Scientist: The target is a nucleotidyltransferase domain-containing protein from unclassified Elusimicrobiota: MNDSEKLKEQTGIIIKTVLKYYPDVQAVYLFGSHGSADERPDSDIDIAVLFSPPSAGRIGALSMSDLKFELEEALGRKADVVNLRLMNTIFQKEIIEADERIYCADEYRADEFEMLTISKYQRLNEERRGIIDSVLAGGNFYNL

Here is the starting antibody Fv, numbered sequentially along each chain: VH: EVQLVESGGGLVQPGGSLRLSCAASGYIKGKFEIHWVRQAPGKGLEWVGYNEFSSGSTNYNEKFKGRFTISSDKSKNTAYLQMNSLRAEDTAVYYCSRSRNNQPPYYWGQGTLVTVSS VL: DIQMTQSPSSLSASVGDRVTITCRASQAIDFFLAWYQQKPGKAPKLLIYSSSQLKTGVPSRFSGSGSGTDFTLTISSLQPEDFATYYCQEVYSSPYTFGQGTKVEIK

This is the structural model for those sequences.
Amino acid sequence: MNDSEKLKEQTGIIIKTVLKYYPDVQAVYLFGSHGSADERPDSDIDIAVLFSPPSAGRIGALSMSDLKFELEEALGRKADVVNLRLMNTIFQKEIIEADERIYCADEYRADEFEMLTISKYQRLNEERRGIIDSVLAGGNFYNL
Amino acid sequence: EVQLVESGGGLVQPGGSLRLSCAASGYIKGKFEIHWVRQAPGKGLEWVGYNEFSSGSTNYNEKFKGRFTISSDKSKNTAYLQMNSLRAEDTAVYYCSRSRNNQPPYYWGQGTLVTVSS
Amino acid sequence: DIQMTQSPSSLSASVGDRVTITCRASQAIDFFLAWYQQKPGKAPKLLIYSSSQLKTGVPSRFSGSGSGTDFTLTISSLQPEDFATYYCQEVYSSPYTFGQGTKVEIK
């Protein structure tokens, strides 16, 4: 079994297990060094699960979930499982940029989530840039 | 939404060459693969290969490797299928389609007809 | 290379019939299988991915099942718009092979 087929087998286990616990999941992402040239066989697997907004609130944190523990048992590796909608915009944007969406229920809706996250991140950056520019401009004037 | 439009099909003589284009528009974020799939008249679908758009990495059905070359131009959001040494059995509608991150092709173009005939 | 064998190659059915199409992989592909519908002169349309997951907007009369090597597409009550050719595709390993297709015709 080559590395590509082994990755497919691992993602298959992840997707089946997520769907077992959360059949209404909107998308599943991998993040961190998974699937990269830097990945080692003993590396943790970082998994982000996207639910609808109401479901995300009801479900809450996944760090001590039956999902996390079954994934660790099935994969033989430590797993970090996060509820993506409950994470901050910067974290969400980083997961989207890693671009390891291994499952989605509807590509259009999953793409919509990603576009909205990018838009929120751009707005956040513009607000921070305004503050940073004000500090830089004010620092120049303050030094005068 | 993603839209895919193929172009460059037409009539070509055996032994000739043709380059097909697949122009992508809409949400084109991240790593995605543009696949080429062909369908001879009255026949089934046949996977030709793909390229991963951001890296340029390619993957081919071995049947076509050497005669067909897949490439992309990120500045134009366009994938290409260069077909050389064409034969009558290469007559088909050629589709491009997009998959993302090990998902099956979700978005498809309309197809472009290639006819190889004397 | 993984070979995908569909059965039957064609079938005739009436509106309201239950239709079952099978697809067999030459080696285990877990659930990495997609089903497509294609009408004459049109591009294929994804119906089912991951063996059993219905693409949003596809009518619930379509369902998929199976894992490993044996897969099934079922149409529970055939409608006039369902007369088409259906293809399975493995998306487990390159080359991503299609089945030869199953044509569903009106009886």
């Amino acid at each position: 079994m080559n590395d590509s087929e082994k990755l497919k087998e691992q993602t298959g286990i992840i997707i089946k297990t997520v769907l077992k616990y959360y059949p209404d999941v909107q998308a599943v992402y991998l993040f961190g060094s998974h699937g990269s040239a830097d990945e080692r066989p003993d590396s943790d697997i970082d998994i982000a699960v996207l639910f609808s907004p109401p479901s995300a609130g009801r479900i809450g944190a996944l760090s001590m979930s039956d999902l996390k523990f079954e994934l660790e048992e099935a994969l033989g590796r430590k797993a970090d499982v996060v509820n993506l909608r409950l994470m901050n915009t910067i974290f969400q944007k980083e997961i989207i940029e890693a671009d390891e969406r291994i499952y989605c229920a509807d590509e259009y809706r999953a793409d919509e989530f990603e576009m909205l996250t990018i838009s929120k991140y751009q707005r956040l950056n513009e607000e921070r840039r305004g503050i940073i520019d004000s500090v830089l401009a004010g620092g120049n004037f303050y030094n005068l | 939404e993603v839209q895919l439009v193929e172009s460059g099909g037409g009539l070509v003589q055996p032994g000739g060459s043709l380059r097909l284009s697949c122009a992508a528009s809409g949400y084109i974020k991240g790593k995605f693969e543009i696949h080429w799939v062909r369908q001879a008249p009255g026949k089934g679908l046949e996977w030709v290969g793909y390229n991963e758009f951001s890296s340029g990495s390619t993957n081919y059905n071995e049947k076509f490797k050497g005669r067909f070359t897949i490439s992309s131009d990120k500045s134009k959001n366009t994938a290409y299928l260069q077909m050389n040494s064409l034969r009558a059995e290469d007559t088909a509608v050629y589709y491009c389609s997009r998959s993302r991150n090990n998902q099956p092709p979700y978005y498809w173009g309309q197809g472009t007809l290639v006819t190889v005939s004397s | 290379d993984i070979q995908m064998t569909q059965s039957p190659s064609s079938l005739s059915a009436s509106v309201g019939d239950r239709v079952t199409i099978t697809c067999r992989a030459s080696q285990a592909i877990d659930f990495f299988l997609a089903w497509y519908q294609q009408k004459p002169g049109k591009a294929p349309k994804l119906l089912i991915y991951s063996s059993s997951q219905l693409k949003t907007g596809v009518p619930s009369r379509f369902s998929g099942s199976g894992s490993g090597t044996d897969f099934t597409l079922t149409i529970s009550s055939l409608q006039p718009e369902d007369f088409a050719t259906y293809y399975c595709q493995e998306v487990y390993s390159s080359p991503y092979t299609f089945g030869q297709g199953t044509k569903v015709e009106i009886k």

All structures and binding outcomes here are computational estimates, and none has been measured.

What does F32D do in light-chain CDR-L1?

Colleague: It is expected to hurt binding. The phenylalanine rests against target K8 and G12 on a helix, while the aspartate variant cannot be placed reliably on the target. Losing that packing probably costs more than a negative charge near the lysine can repay. The parent sequence keeps F32.

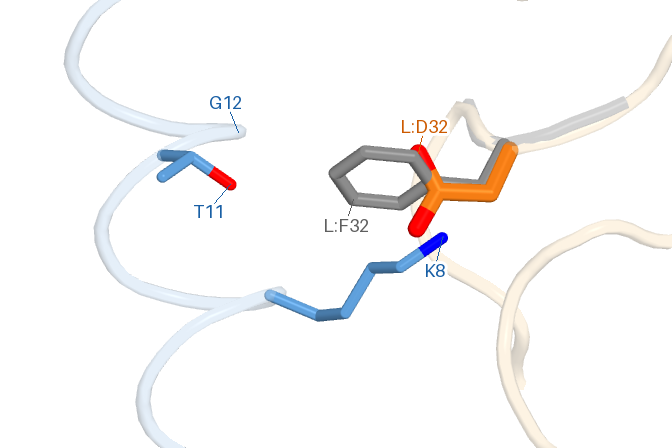
Light-chain F32D is overlaid on the earlier pose beside target K8, T11 and G12, with the old side chain gray, the new one orange and target residues blue. Dashes in these pictures mark polar contacts in a single prediction; only those that persist from model to model count as bonds in the text.

Scientist: And heavy-chain Y106M, in CDR-H3?

Colleague: Predicted affinity decreases, so the tyrosine stays. It hydrogen-bonds to target D106 and lies against target E107. Methionine has neither the ring nor the hydroxyl, which may matter, but the variant's pose is too uncertain to interpret.

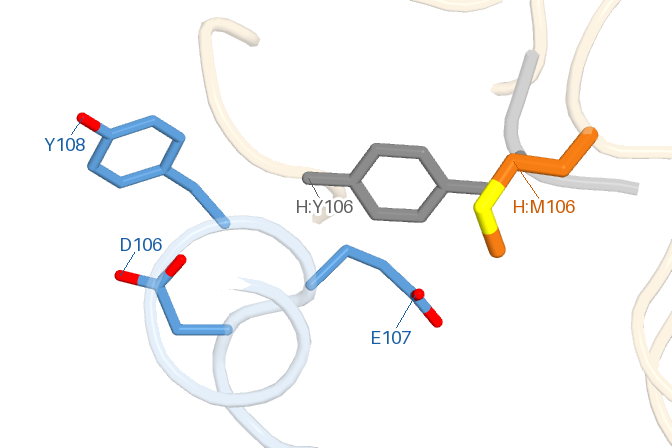
Heavy-chain Y106M is shown with target D106, E107 and Y108.

Scientist: What about heavy-chain K31F, in CDR-H1?

Colleague: That is predicted to diminish binding and is dropped. The lysine forms a salt bridge with target E100, packs against target D99 and hydrogen-bonds to it through its own backbone. No dependable pose emerges with phenylalanine, which plausibly suits this acidic loop poorly.

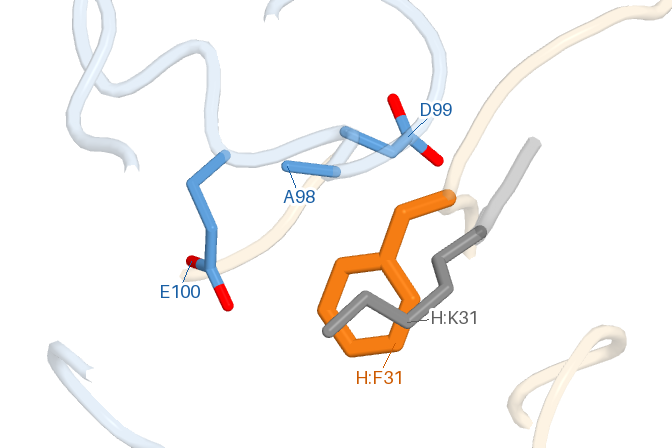
Heavy-chain K31F is overlaid on the earlier pose near target A98, D99 and E100.

Scientist: How does heavy-chain R100G fare in CDR-H3?

Colleague: It is expected to reduce affinity, and arginine is retained. That side chain forms salt bridges with target D99, D111 and E114, and lies against target R101 despite their like charges. Glycine leaves the binding mode unresolved. The likely lesson is that pairing with the acidic cluster outweighs the nearby repulsion.

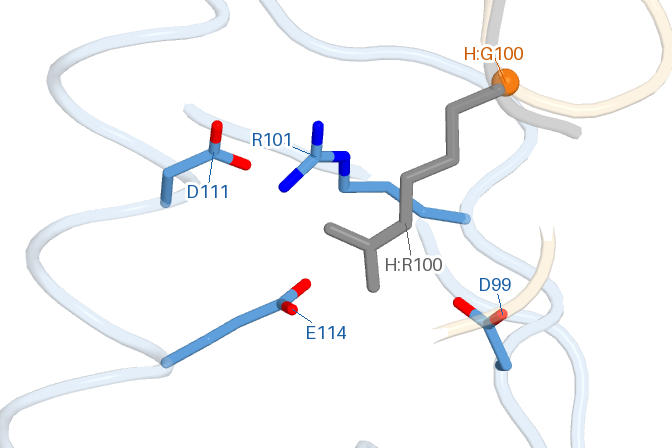
Heavy-chain R100G is overlaid on the earlier pose among target D99, R101, D111 and E114.

Scientist: What happens with Y49D in the light-chain framework?

Colleague: Predicted affinity increases greatly, and this becomes the parent sequence. The tyrosine packs along target Y103, C104 and A105 and hydrogen-bonds to the A105 backbone, whereas aspartate only grazes Y103 and C104.

Meanwhile, heavy-chain Q103 gains hydrogen bonds to the backbone of target R101 and C104 and packs against target I102. Heavy-chain R98 loses its close approach to the like-charged target R101. Some contacts are sacrificed, including the bond from heavy-chain Y106 to target D106. The smaller residue may let CDR-H3 settle better against the target's strand.

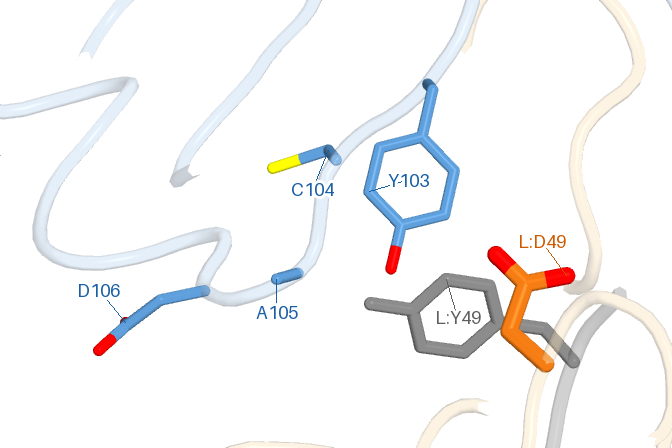
Light-chain Y49D is shown with target Y103, C104, A105 and D106.

Scientist: And light-chain D30S, in CDR-L1?

Colleague: This one is predicted to be harmful, so aspartate remains. Its salt bridge with target K16 disappears, and serine finds no lasting contact. Neighboring light-chain F31 and F32 also lose their packing on target K16 and G12, respectively, suggesting that the charge pair holds the loop against the helix.

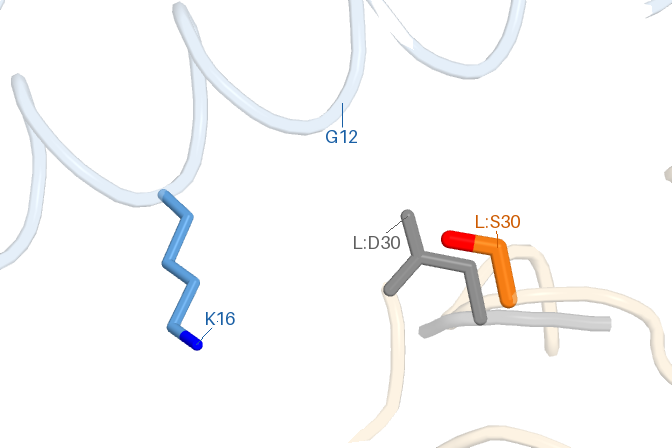
Light-chain D30S appears beside target G12 and K16.

Scientist: What does G30D do in heavy-chain CDR-H1?

Colleague: It is expected to enhance affinity and joins the parent sequence. Glycine only brushes target D99, and aspartate has no steady partner, so direct contacts don't explain the gain.

The neighbors rearrange, though. Heavy-chain K29 gains a hydrogen bond to the backbone of target I96 and packs against target D99. Heavy-chain K31 trades its bond with target D99 for one to the backbone of target A98, while heavy-chain Q103 loses some contact with the strand. Replacing a flexible glycine may favor a more suitable loop shape.

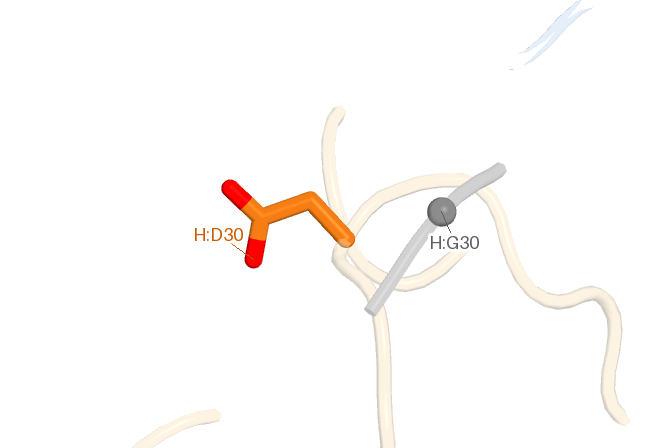
Heavy-chain G30D is shown with the old binder overlaid on the new pose and no target residue close enough to draw.

Scientist: What about the reversal D49Y in the light-chain framework?

Colleague: Predicted affinity decreases sharply, and aspartate is kept. Where it scarcely reaches the target, tyrosine hydrogen-bonds to target Y103 and packs against Y103 and A105. Yet heavy-chain Q103 and light-chain K55 lose their bonds to the backbone of target R101 and C104, respectively. The ring seems to make its contacts at its neighbors' expense.

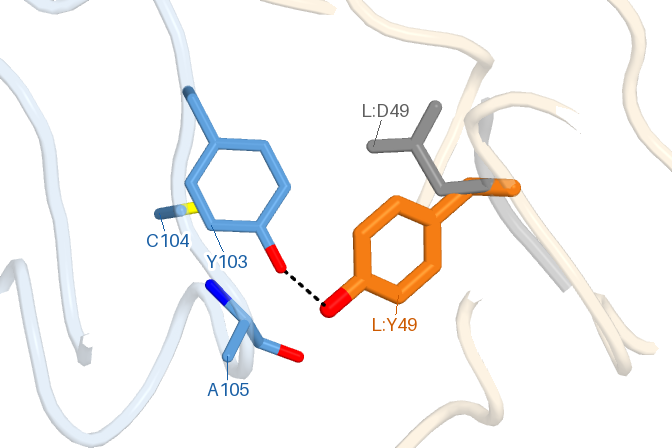
Light-chain D49Y is shown with target Y103, C104 and A105.

Scientist: How does heavy-chain Y106R do in CDR-H3?

Colleague: It is predicted to diminish binding and isn't carried forward. Arginine replaces packing on target E107 with a salt bridge to it, but heavy-chain Y27 loses its hold on target D111 and E114. Taken with the methionine result, this suggests that the ring supports the wider interface better than a flexible chain does.

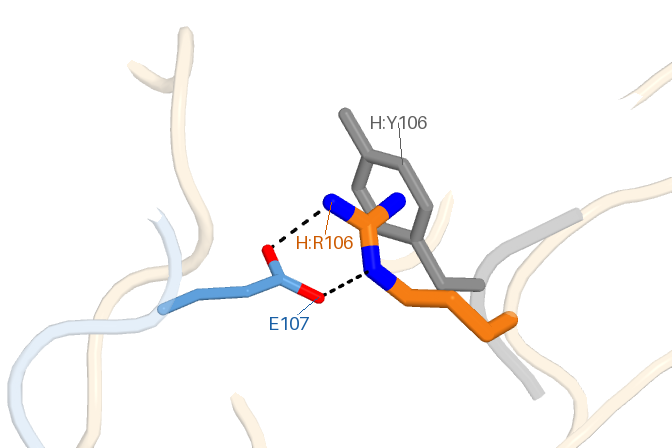
Heavy-chain Y106R appears beside target E107, with the old binder overlaid on the new pose.

Scientist: And D30E in light-chain CDR-L1?

Colleague: That is expected to hurt, leaving the parent sequence unchanged. Glutamate keeps the charge but loses the salt bridge with target K16, lying instead against the negatively charged target E9. Since serine also falls short, both charge and length appear to matter here.

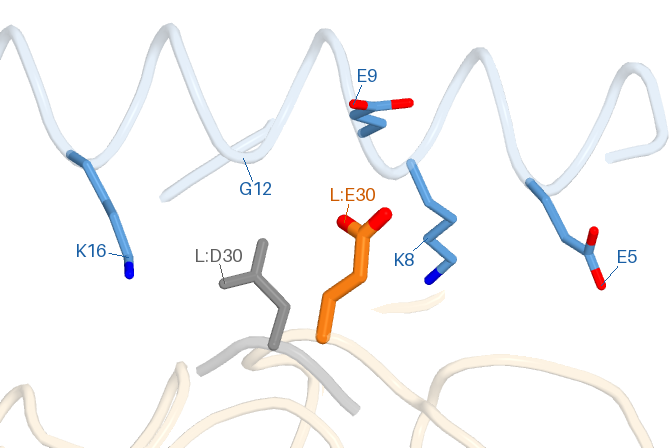
Light-chain D30E is shown with target E5, K8, E9, G12 and K16.

Scientist: What comes of heavy-chain Y27I, in CDR-H1?

Colleague: It is predicted to be very harmful, so tyrosine stays. The ring lies across target D111, E114 and M115 on a helix, with a hydrogen bond to E114. Isoleucine makes no persistent contact, and heavy-chain R98 loses a salt bridge with target D111. A short, branched side chain probably lacks the reach and polar tip this surface favors.

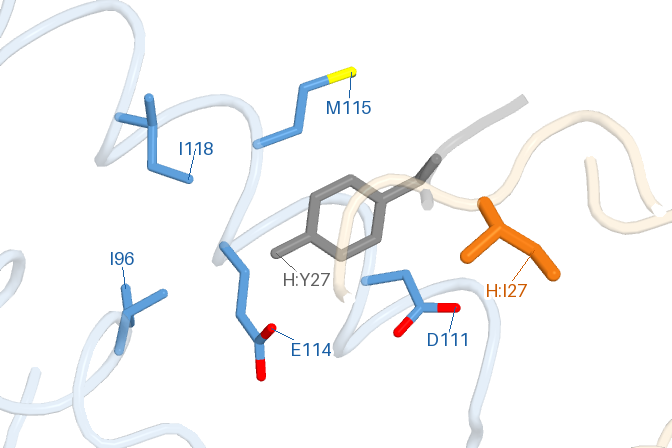
Heavy-chain Y27I appears with target I96, D111, E114, M115 and I118.

Scientist: What about light-chain F32V, in CDR-L1?

Colleague: This is expected to reduce affinity substantially and is set aside. Valine fails to maintain the ring's packing on target K8 and G12, and heavy-chain N101 loses its hydrogen bonds to the backbone of target D99 and R101. With aspartate also disfavored, the position seems to need the ring's size, beyond simple hydrophobicity.

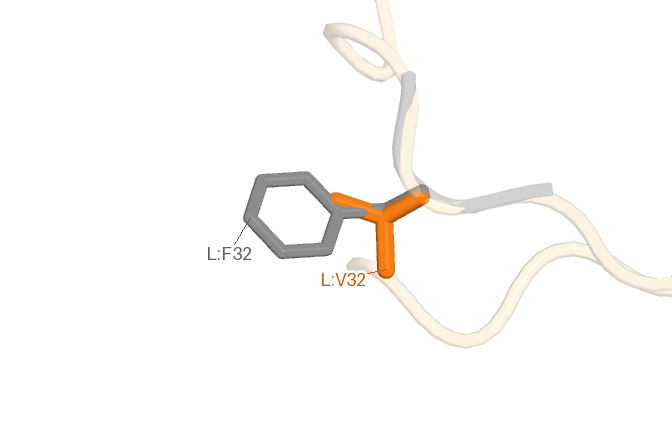
Light-chain F32V is shown with the old binder overlaid on the new pose and no target residue near enough to draw.

Scientist: And next door, light-chain F31I?

Colleague: It is predicted to boost binding and enters the parent sequence. Phenylalanine touches target G12, I15 and K16, while isoleucine keeps only I15 and K16. A compact hydrophobic group may fit this part of the helix more comfortably, though the contacts alone don't account for the improvement.

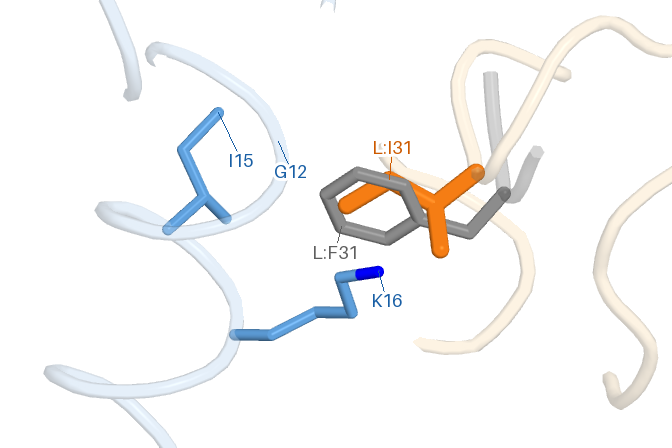
Light-chain F31I is shown with target G12, I15 and K16.

Scientist: What does the light-chain framework mutation D49Y do in this background?

Colleague: Predicted affinity decreases, so aspartate stays again. Tyrosine replaces a glancing contact with packing along target Y103, C104 and A105, plus hydrogen bonds. However, light-chain K55 again loses its bond to the backbone of target C104, and heavy-chain Q103 comes off target I102. This fits the idea that bulk here disturbs neighboring contacts.

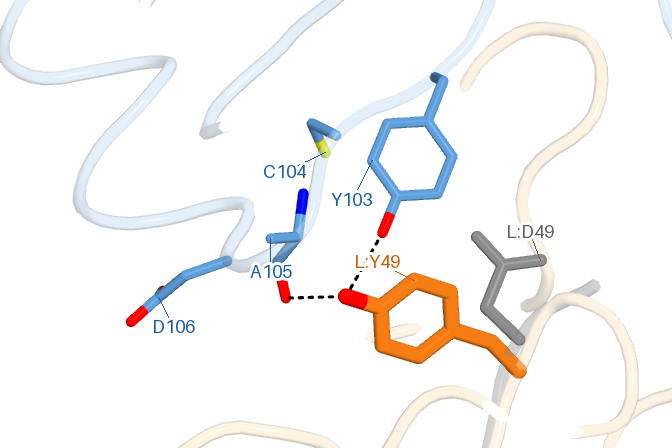
Light-chain D49Y appears beside target Y103, C104, A105 and D106.

Scientist: How about light-chain K55N, in CDR-L2?

Colleague: It is predicted to be harmless but no better, and isn't adopted. Lysine bonds to the backbone of target C104 and pairs with target E107, whereas asparagine only skims target A105 and D106. Heavy-chain R98 picks up a salt bridge with target E107, perhaps compensating. Losing the lysine's bond is therefore unlikely to explain the D49Y results by itself.

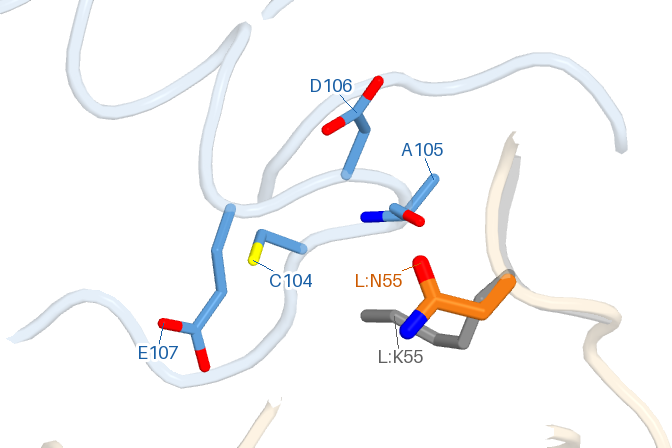
Light-chain K55N is shown with target C104, A105, D106 and E107.

Scientist: And light-chain Y92W, in CDR-L3?

Colleague: Predicted affinity is about the same, so tyrosine remains. Both rings lie against target K8, and tryptophan also reaches target E5. That extra contact apparently adds little.

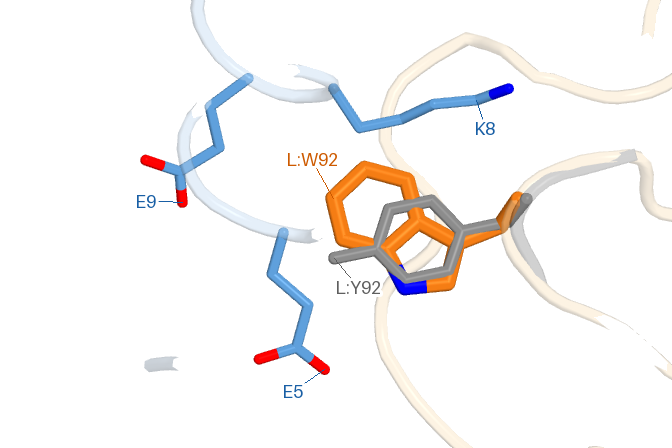
Light-chain Y92W appears with target E5, K8 and E9.

Scientist: What does heavy-chain N102Q do in CDR-H3?

Colleague: It is expected to make little difference, and the parent sequence stands. Asparagine has no stable target contact, and the longer glutamine just brushes target K8, probably too lightly to matter.

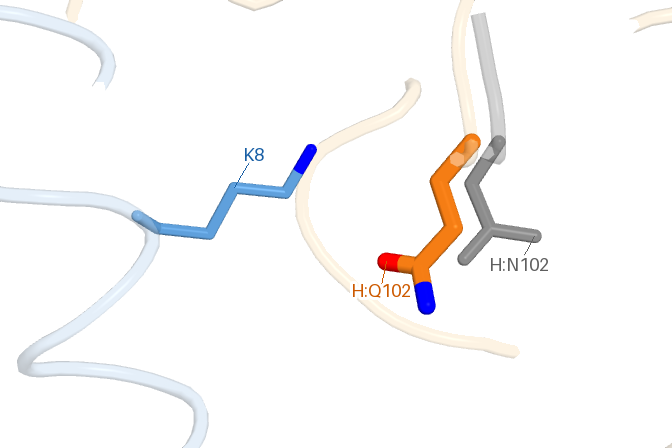
Heavy-chain N102Q is shown near target K8.

Scientist: Which design comes out best overall?

Colleague: The one combining heavy-chain G30D with light-chain F31I/Y49D. Its predicted binding is far better than the starting design's, and its interface is modelled with confidence: VH: EVQLVESGGGLVQPGGSLRLSCAASGYIKDKFEIHWVRQAPGKGLEWVGYNEFSSGSTNYNEKFKGRFTISSDKSKNTAYLQMNSLRAEDTAVYYCSRSRNNQPPYYWGQGTLVTVSS VL: DIQMTQSPSSLSASVGDRVTITCRASQAIDIFLAWYQQKPGKAPKLLIDSSSQLKTGVPSRFSGSGSGTDFTLTISSLQPEDFATYYCQEVYSSPYTFGQGTKVEIK

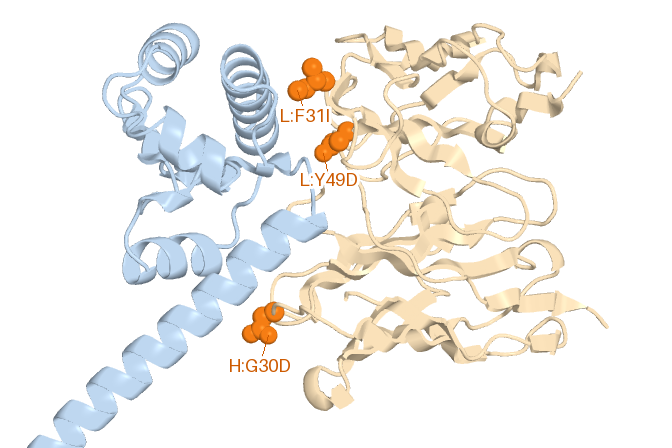
The final complex is shown with the target pale blue, the binder pale orange and side chains that differ from the start as orange spheres.

Scientist: So what does this target want from a binder?

Colleague: On the heavy chain, the predictions favor positive side chains facing the acidic patch, with R100 among target D99, D111 and E114, and K31 beside target D99. They also favor tyrosines at heavy-chain 27 and 106, lying against the target's acidic helix.

On the light chain, they favor a short acid at 30 for target K16, a compact hydrophobic residue at 31 for target I15 and K16, and an aromatic ring at 32 over target K8, T11 and G12. Aspartates at light-chain 49 and heavy-chain 30 are expected to help, probably through their neighbors' contacts with the target backbone. Light-chain 55 and 92 and heavy-chain 102 tolerate the mutations tried.

The predictions argue against removing those positive charges, replacing the rings at heavy-chain 27 and 106 or light-chain 32, and lengthening or neutralizing light-chain D30. They also disfavor tyrosine at light-chain 49, however good its own contacts look.